# Editing a nanobody against an ABM domain-containing protein

The target was an ABM domain-containing protein from Actinomycetes: MPYAVIARYRVAPEDTAVVRAALEKMRTHTLREPGNLLYILHTDPADPAIFTIYEQYADESGFEAHKNTPHFAEHILGTIFPRLTERVVSFGSVLD

The starting binder was this nanobody, numbered sequentially along its chain: QVQLVESGGGSVQAGGSLRLSCAASGSLSGIDVLGWFRQAPGKEREGVAALLTSNGITYYANSVKGRFTVSLDNAKNTVYLQMNSLKPEDTALYYCAALDLSVRRVTGPGGYDYWGQGTQVTVSA

A model of the two together, with the target as the first chain:
Amino acid sequence: MPYAVIARYRVAPEDTAVVRAALEKMRTHTLREPGNLLYILHTDPADPAIFTIYEQYADESGFEAHKNTPHFAEHILGTIFPRLTERVVSFGSVLD
Amino acid sequence: QVQLVESGGGSVQAGGSLRLSCAASGSLSGIDVLGWFRQAPGKEREGVAALLTSNGITYYANSVKGRFTVSLDNAKNTVYLQMNSLKPEDTALYYCAALDLSVRRVTGPGGYDYWGQGTQVTVSA
Repeated sequence: MPYAVIARYRVAPEDTAVVRAALEKMRTHTLREPGNLLYILHTDPADPAIFTIYEQYADESGFEAHKNTPHFAEHILGTIFPRLTERVVSFGSVLD
Repeated sequence: QVQLVESGGGSVQAGGSLRLSCAASGSLSGIDVLGWFRQAPGKEREGVAALLTSNGITYYANSVKGRFTVSLDNAKNTVYLQMNSLKPEDTALYYCAALDLSVRRVTGPGGYDYWGQGTQVTVSA
């Protein structure tokens, strides 16, 4: 069954533009992964320093493969994570 | 639970080399990323290098790319940062950090769960 990941990232206000750009690149590459089903970026209407990413994978192994990609290392680990002040993640199985 | 202890810092002239070590106590099971950060006086902590434990993929900050190499010795549970062609601007307190991507909530700089106490690197002109 599809495996869902909901990630929320908080950054310093001055980092919002660079993190948004990195997330957009991340989306481009992730949508090409065979195991990814969707990758939707959100901002919080009340706080532009909060990003939410809703992701789905064909199964949990699809998410495992996603974490092992060069684009994950470059954009998530190299650009976004050093700028985070908080990260929250939730996981789910998609209900029919 | 992982405890991280850095070593190998010191003073060196510009152009020189140092190798930092970070010994992890306990199992690296569950740790997805091992990384190096640094903090110069009066500056914010910044990411330097990271390594994915599952497949060895690495990332480097642009300022150190081509000069620094991160590696992992699984048998010793030790991650290394080989620093070559050192410059005065590399002077900083260097931290080892570990990340478990399954942790549901992390607050604090860099989003990493576990941190060492740091080792000083000083590069003279």

All structures were computer models, and all effects on binding were predicted from them rather than measured.

## Trial 1: L52->M, S102->V and G111->D

The binder received L52->M in CDR2 and S102->V and G111->D in CDR3, and predicted binding declined. Binder L52 had rested on target L77, S102 had grazed target F91, and the G111 backbone had hydrogen-bonded to target R87. The variant could not be placed reliably, so no contact explained the loss.

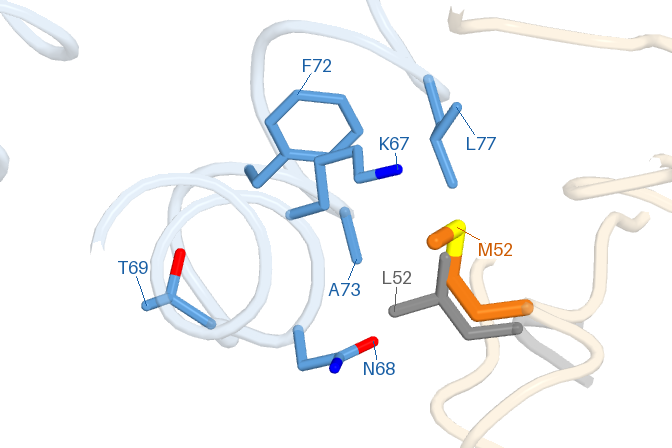
L52->M is shown near target A73 and L77, with the old side chain gray, the new one orange and target residues blue. Each close-up shows one of several predicted models, with close polar atoms joined by dashes; the text goes by what most predictions agree on, which may be fewer bonds.

## Trial 2: L101->Q, R105->K and G108->N

With the CDR3 edits L101->Q, R105->K and G108->N, the modelled interaction suffered. Binder L101 had lain against target K67, F72 and F81, R105 had formed a salt bridge with target E86, and G108 had paired backbones with target T85. No dependable complex emerged. Polar glutamine may have suited the aromatic patch poorly, but its effect was not isolated.

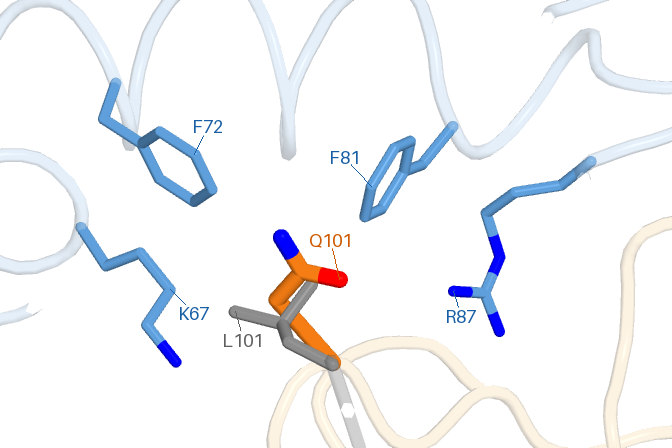
L101->Q is shown with target K67, F72, F81 and R87.

## Trial 3: G111->R

For G111->R alone, the prediction was worse binding. The binder glycine had hydrogen-bonded through its backbone to target R87, whereas the variant had no credible docked structure. Arginine may have crowded the site or disfavored a loop shape open to glycine.

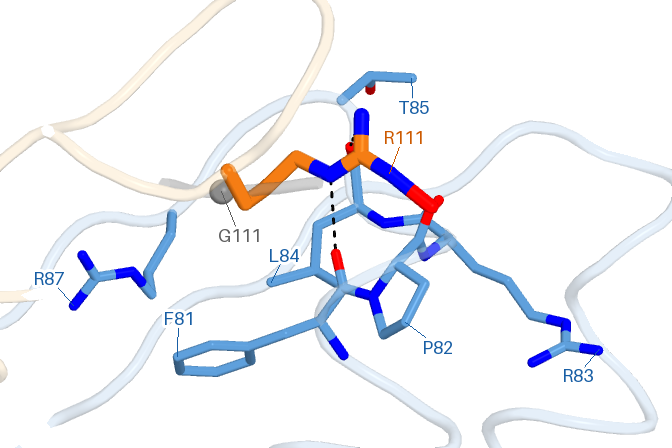
G111->R is shown with target F81, L84, T85 and R87.

## Trial 4: D113->A

The CDR3 edit D113->A moved predicted affinity up. Binder D113 had formed a salt bridge with target R87, while alanine made no lasting contact with the target. The contacts did not explain the gain, although a salt bridge does not always repay the cost of stripping water from its charges. This variant replaced the starting design as the running best.

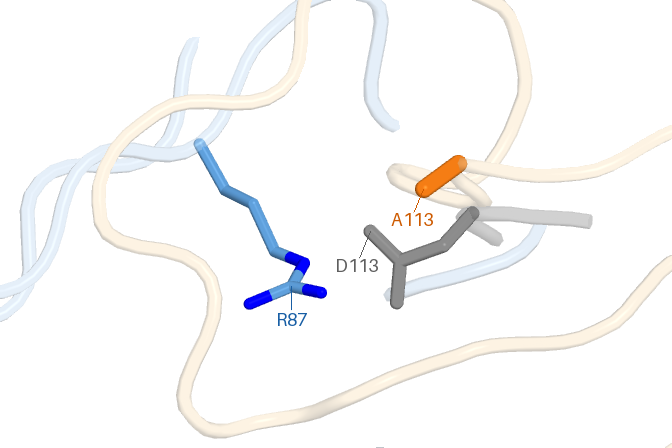
D113->A is shown with target R87.

## Trial 5: G110->S

In CDR3, G110->S lowered the binder's computed affinity. Glycine and serine both made a backbone hydrogen bond with target L84, so the contacts offered no reason for the decline.

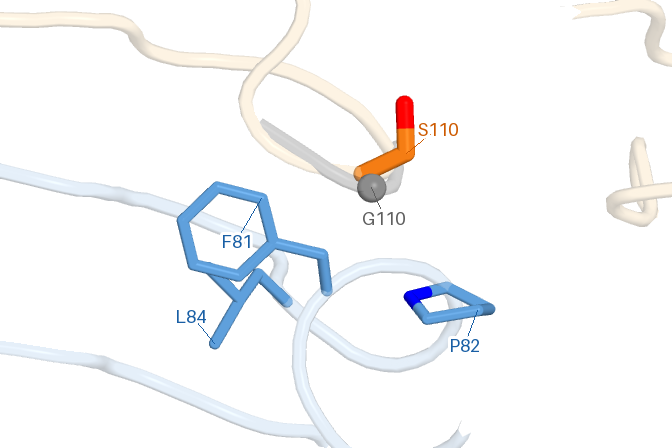
G110->S is shown with target F81, P82 and L84.

## Trial 6: Y59->H, G110->A and G111->L

The variant with Y59->H, G110->A and G111->L was predicted to engage the target less strongly than the running best did. Binder Y59, in CDR2, had lain over target G78, and the glycine backbones had bonded to target L84 and R87, respectively. The new binding geometry was uncertain, as in both earlier trials that replaced G111, which suggested a need for glycine there.

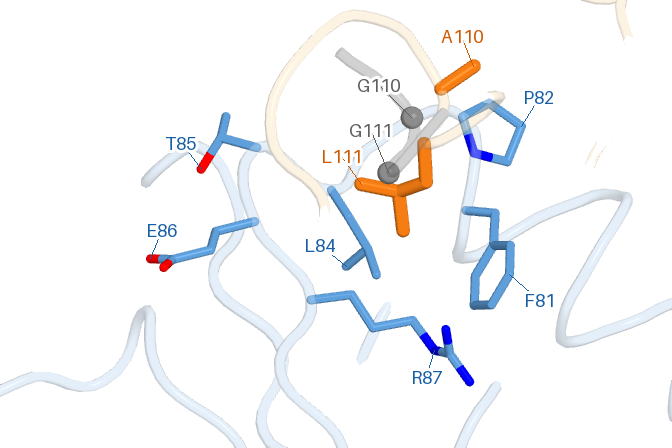
G111->L and G110->A are shown with target F81, L84 and R87.

## Trial 7: N55->K, V106->Y and G110->A

The edits N55->K, V106->Y and G110->A were made, and the predicted outcome was a decline in binding. Binder N55, in CDR2, had bonded to the backbone of target N68. Binder V106 had leaned on target R87 and paired backbones with it, as G110 had with target L84. Tyrosine may have been too bulky beside the target strand, but there was no trustworthy structure to check.

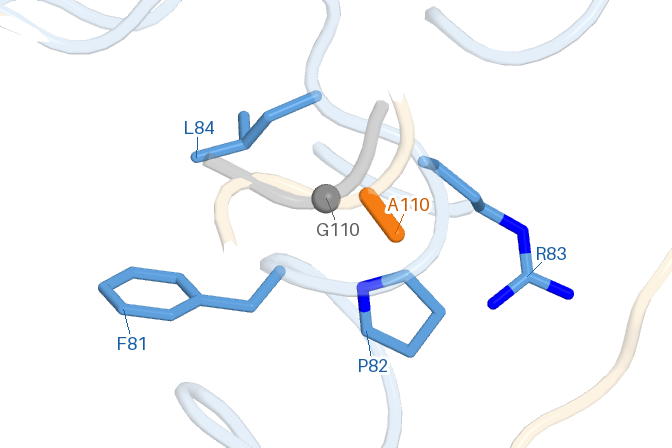
G110->A is shown with target F81, P82, R83 and L84.

## Trial 8: S102->R, V106->T and T107->I

With S102->R, V106->T and T107->I in CDR3, the modelled interaction benefited. Binder I107 settled against target E86, which threonine had only brushed. Binder T106 kept the backbone pairing with target R87 but lost valine's packing, and neither residue at binder position 102 held a steady contact.

Elsewhere, binder L52 gained packing on target A73, and the backbone bond from binder D100 to target R87 gave way to one from V103. Binder S54 and N55 lost their hydrogen bonds to target N68. Isoleucine's larger nonpolar surface plausibly helped, and all three edits entered the running best.

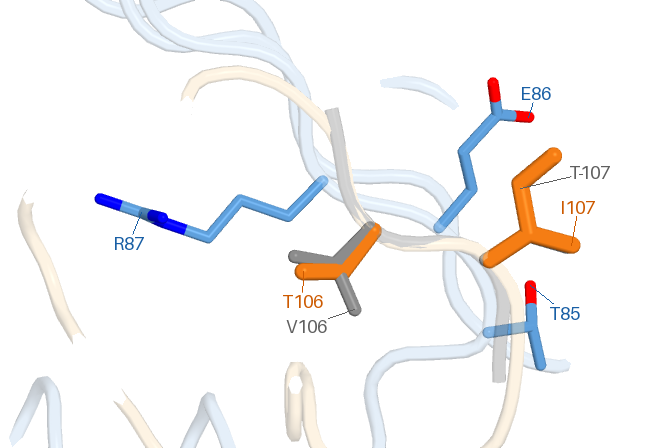
V106->T and T107->I are shown with target T85, E86 and R87.

## Trial 9: I107->T and G110->N

For I107->T with G110->N, the prediction was much worse binding. Binder T107 still touched target E86, while N110 kept the backbone bond to target L84 and added hydrogen bonds to the backbones of target F81 and P82. Binder L52 lost its contact with target A73. These changes did not account for so large a drop, and extra hydrogen bonds evidently guaranteed no gain.

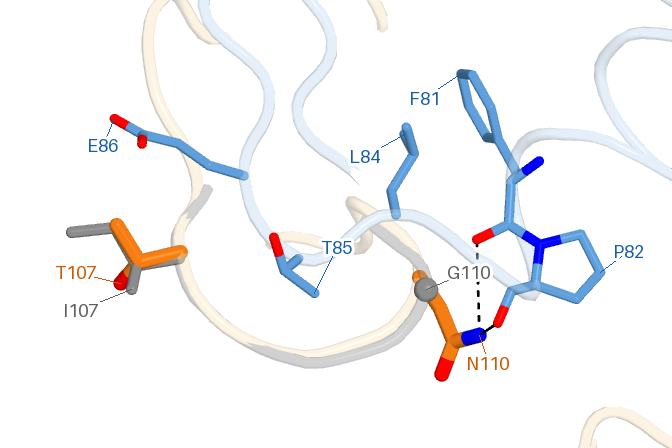
G110->N and I107->T are shown with target F81, P82, L84 and E86.

## Trial 10: V103->P, R104->E and T106->Y

Together, V103->P, R104->E and T106->Y sent predicted affinity sharply down. In CDR3, the backbones of V103 and T106 had bonded to target R87, while R104 had paired with target V89 and rested on target F91. The variant found no convincing placement. Proline lacks an amide hydrogen and restricts the backbone, so it may have upset this pairing, though the charge reversal or the bulky tyrosine could also have been responsible.

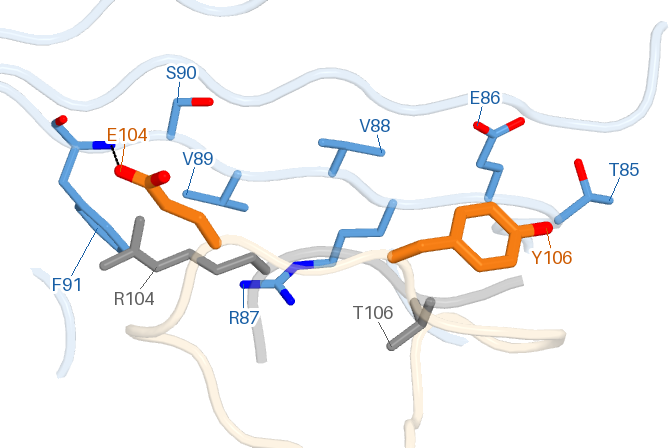
R104->E and T106->Y are shown along target T85 to F91.

## Trial 11: G108->V and G110->S

The pair G108->V and G110->S greatly lowered computed affinity. These binder glycines had paired with the backbones of target T85 and L84, and their replacements gave no reliable complex. Serine had already been unfavorable alone, and branched valine may have further strained the loop.

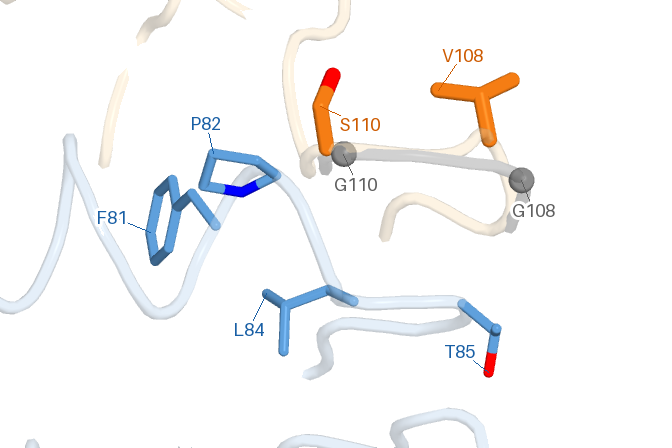
G110->S and G108->V are shown with target F81, P82, L84 and T85.

## Trial 12: Y59->N and G110->E

The variant with Y59->N and G110->E was predicted to engage the target far less strongly than the running best did. Binder Y59 had covered target G78 and bonded to the backbone of target A73, while G110 had paired with target L84. The new contacts could not be established. Asparagine may have been too short to reach the helix, or glutamate poorly accommodated in CDR3.

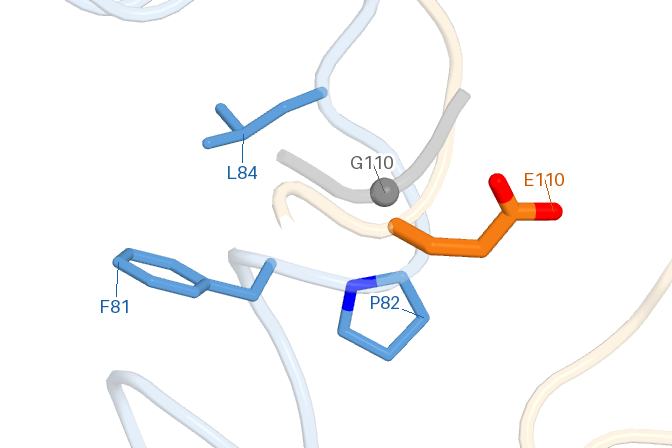
G110->E is shown with target F81, P82 and L84.

## Trial 13: I107->T

The edit I107->T was made alone, and predicted binding declined. Isoleucine's packing on target E86 gave way to glancing contact with target T85 and E86. Binder L52 lost its contact with target A73, and G110 its bond to target L84. Binder S54 regained its bond to target N68, and D32 in CDR1 formed a salt bridge with target K67 while nearing the like-charged target E64.

Isoleucine was thus preferred in this background, perhaps for its packing. The larger loss in trial 9 implied that G110->N had added a cost there.

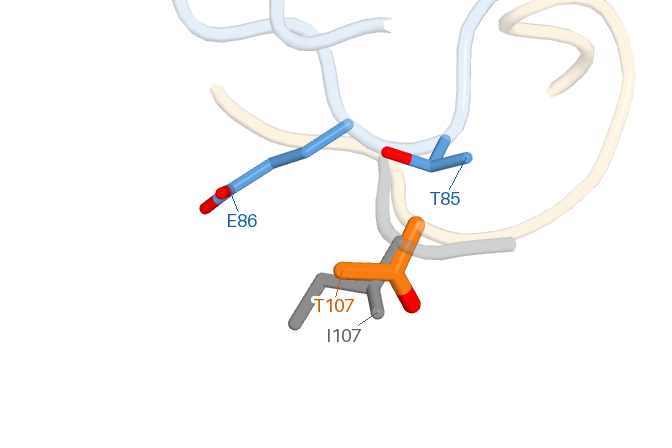
I107->T is shown with target T85 and E86.

## Trial 14: S54->G, I107->T and G110->N

With S54->G, I107->T and G110->N, the modelled interaction benefited. In CDR2, S54 had lacked a persistent contact, whereas G54 bonded through its backbone to target N68. Binder T107 only skimmed target T85 and E86, and the backbone partner of position 110 switched from target L84 to F81. Binder D32 gained packing and a salt bridge with target K67, close to target E64, while V103 lost its bond to target R87.

Only S54->G separated this variant from that of trial 9, so glycine made the difference in this background, possibly by letting CDR2 sit differently against the target loop. All three edits were carried forward.

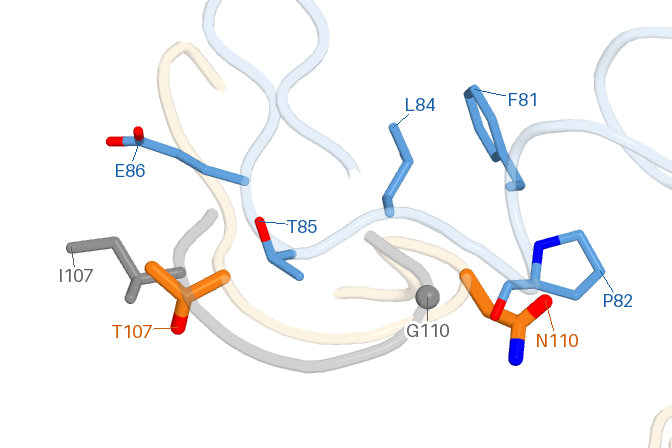
G110->N and I107->T are shown with target F81, L84, T85 and E86.

## Trial 15: N110->K

For N110->K, the prediction was much weaker binding. Lysine kept the backbone bond to target F81, added bonds to the backbones of target L84 and P82, and lay against P82. Meanwhile, binder P109 lost its own packing on that proline. The long, charged side chain may have displaced its neighbor, although the contacts left the size of the loss unexplained.

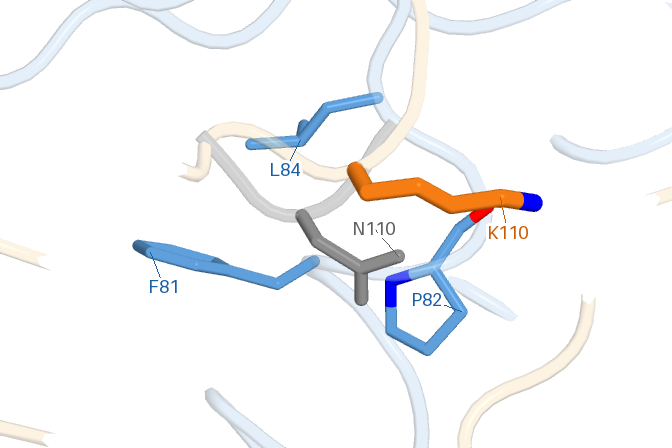
N110->K is shown with target F81, P82 and L84.

## Trial 16: N55->L and A113->N

The edits N55->L and A113->N moved predicted affinity up. Binder N55 had touched target N68 and bonded to its backbone. Leucine kept the packing and bonded to N68 through its own backbone, which suggested that a polar side chain was unnecessary here. Binder position 113 had no stable target contact before or after. Neither edit was tested alone, and both joined the running best.

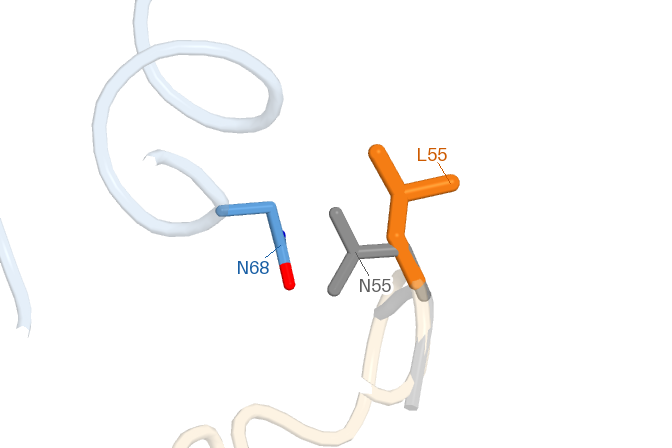
N55->L is shown with target N68.

## Trial 17: D32->W, V33->I and R104->M

Combining D32->W, V33->I and R104->M steeply lowered computed affinity. In CDR1, D32 had formed the salt bridge with target K67 and V33 had rested on target L77, while R104 in CDR3 had paired backbones with target V89. No reliable arrangement was found for the variant. Exchanging a small charged partner for bulky tryptophan was one plausible cause, though the other edits could have contributed.

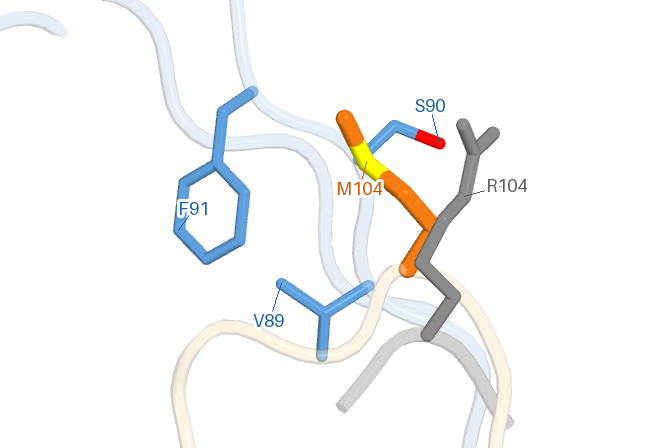
R104->M is shown with target V89, S90 and F91.

## Trial 18: L52->D, R102->Y and N110->Q

The variant with L52->D, R102->Y and N110->Q was predicted to engage the target far less strongly than the running best did. Binder position 52 left target N68 and A73 for L77, placing a charge against a nonpolar side chain. Binder Y102 kept arginine's contact with target F91, adding packing on target F63 and E64 and hydrogen bonds to target E60 and E64. Binder Q110 lay against target F81 and P82 but lost the backbone bond.

Binder L55 and Y59 gained contacts, but G54 lost its bond to target N68 and D32 its packing on target K67. The poorly matched charge and lost backbone bonds may have outweighed the additions.

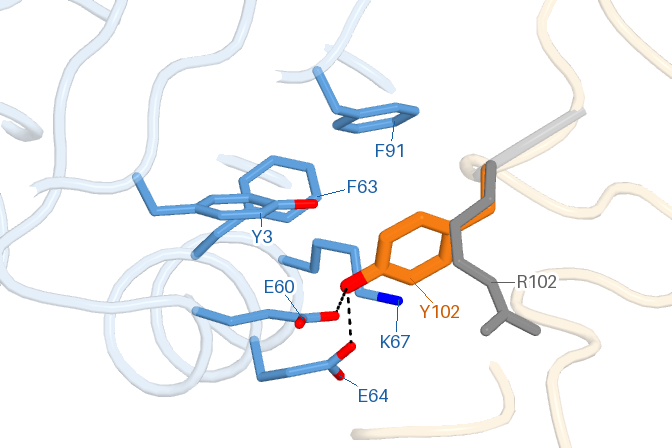
R102->Y is shown with target E60, F63, E64 and F91.

## The resulting design

The overall best came from trial 16 and was predicted to bind far better than the start. Its net edits were S54->G, N55->L, S102->R, V106->T, G110->N and D113->N.

Its sequence was: QVQLVESGGGSVQAGGSLRLSCAASGSLSGIDVLGWFRQAPGKEREGVAALLTGLGITYYANSVKGRFTVSLDNAKNTVYLQMNSLKPEDTALYYCAALDLRVRRTTGPNGYNYWGQGTQVTVSA

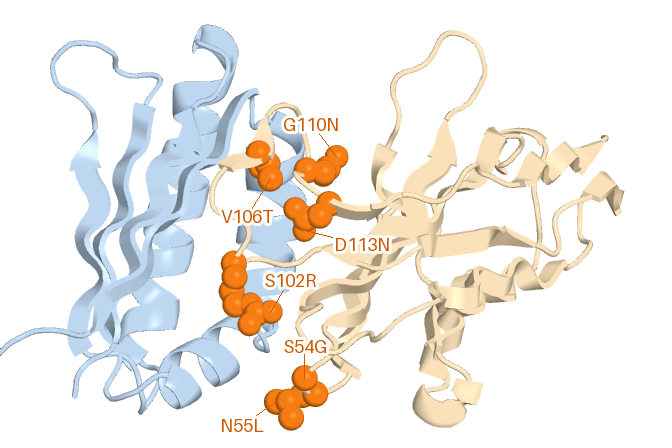
The whole final complex is shown with the target pale blue, the binder pale orange and side chains that differ from the start as orange spheres.

## What this target wants from a binder

The predictions favored a CDR3 whose backbone followed the target strand, with binder R104, T106 and G108 pairing with target V89, R87 and T85. Nonpolar binder L99 and L101 covered target F81, with L101 also reaching target F72. Positively charged binder R105 met target E86, and P109 rested on target P82.

On the neighboring helices and loop, the favored design set acidic binder D32 against target K67, nonpolar V33, L52 and I57 against target L77, A73 and P70, and aromatic Y59 over target G78. Glycine at binder position 54 and leucine at 55 suited the region around target N68. Many of these preferences rested on retained contacts or combined edits.

The predictions disfavored every variant that replaced binder G108 or G111, shrank Y59 or put tyrosine at 106, whereas the salt bridge from binder D113 was dispensable. At binder position 110, serine and lysine were unfavorable, and asparagine succeeded only alongside G54. Overall, they favored preserving the backbone fit of the loops over simply adding contacts.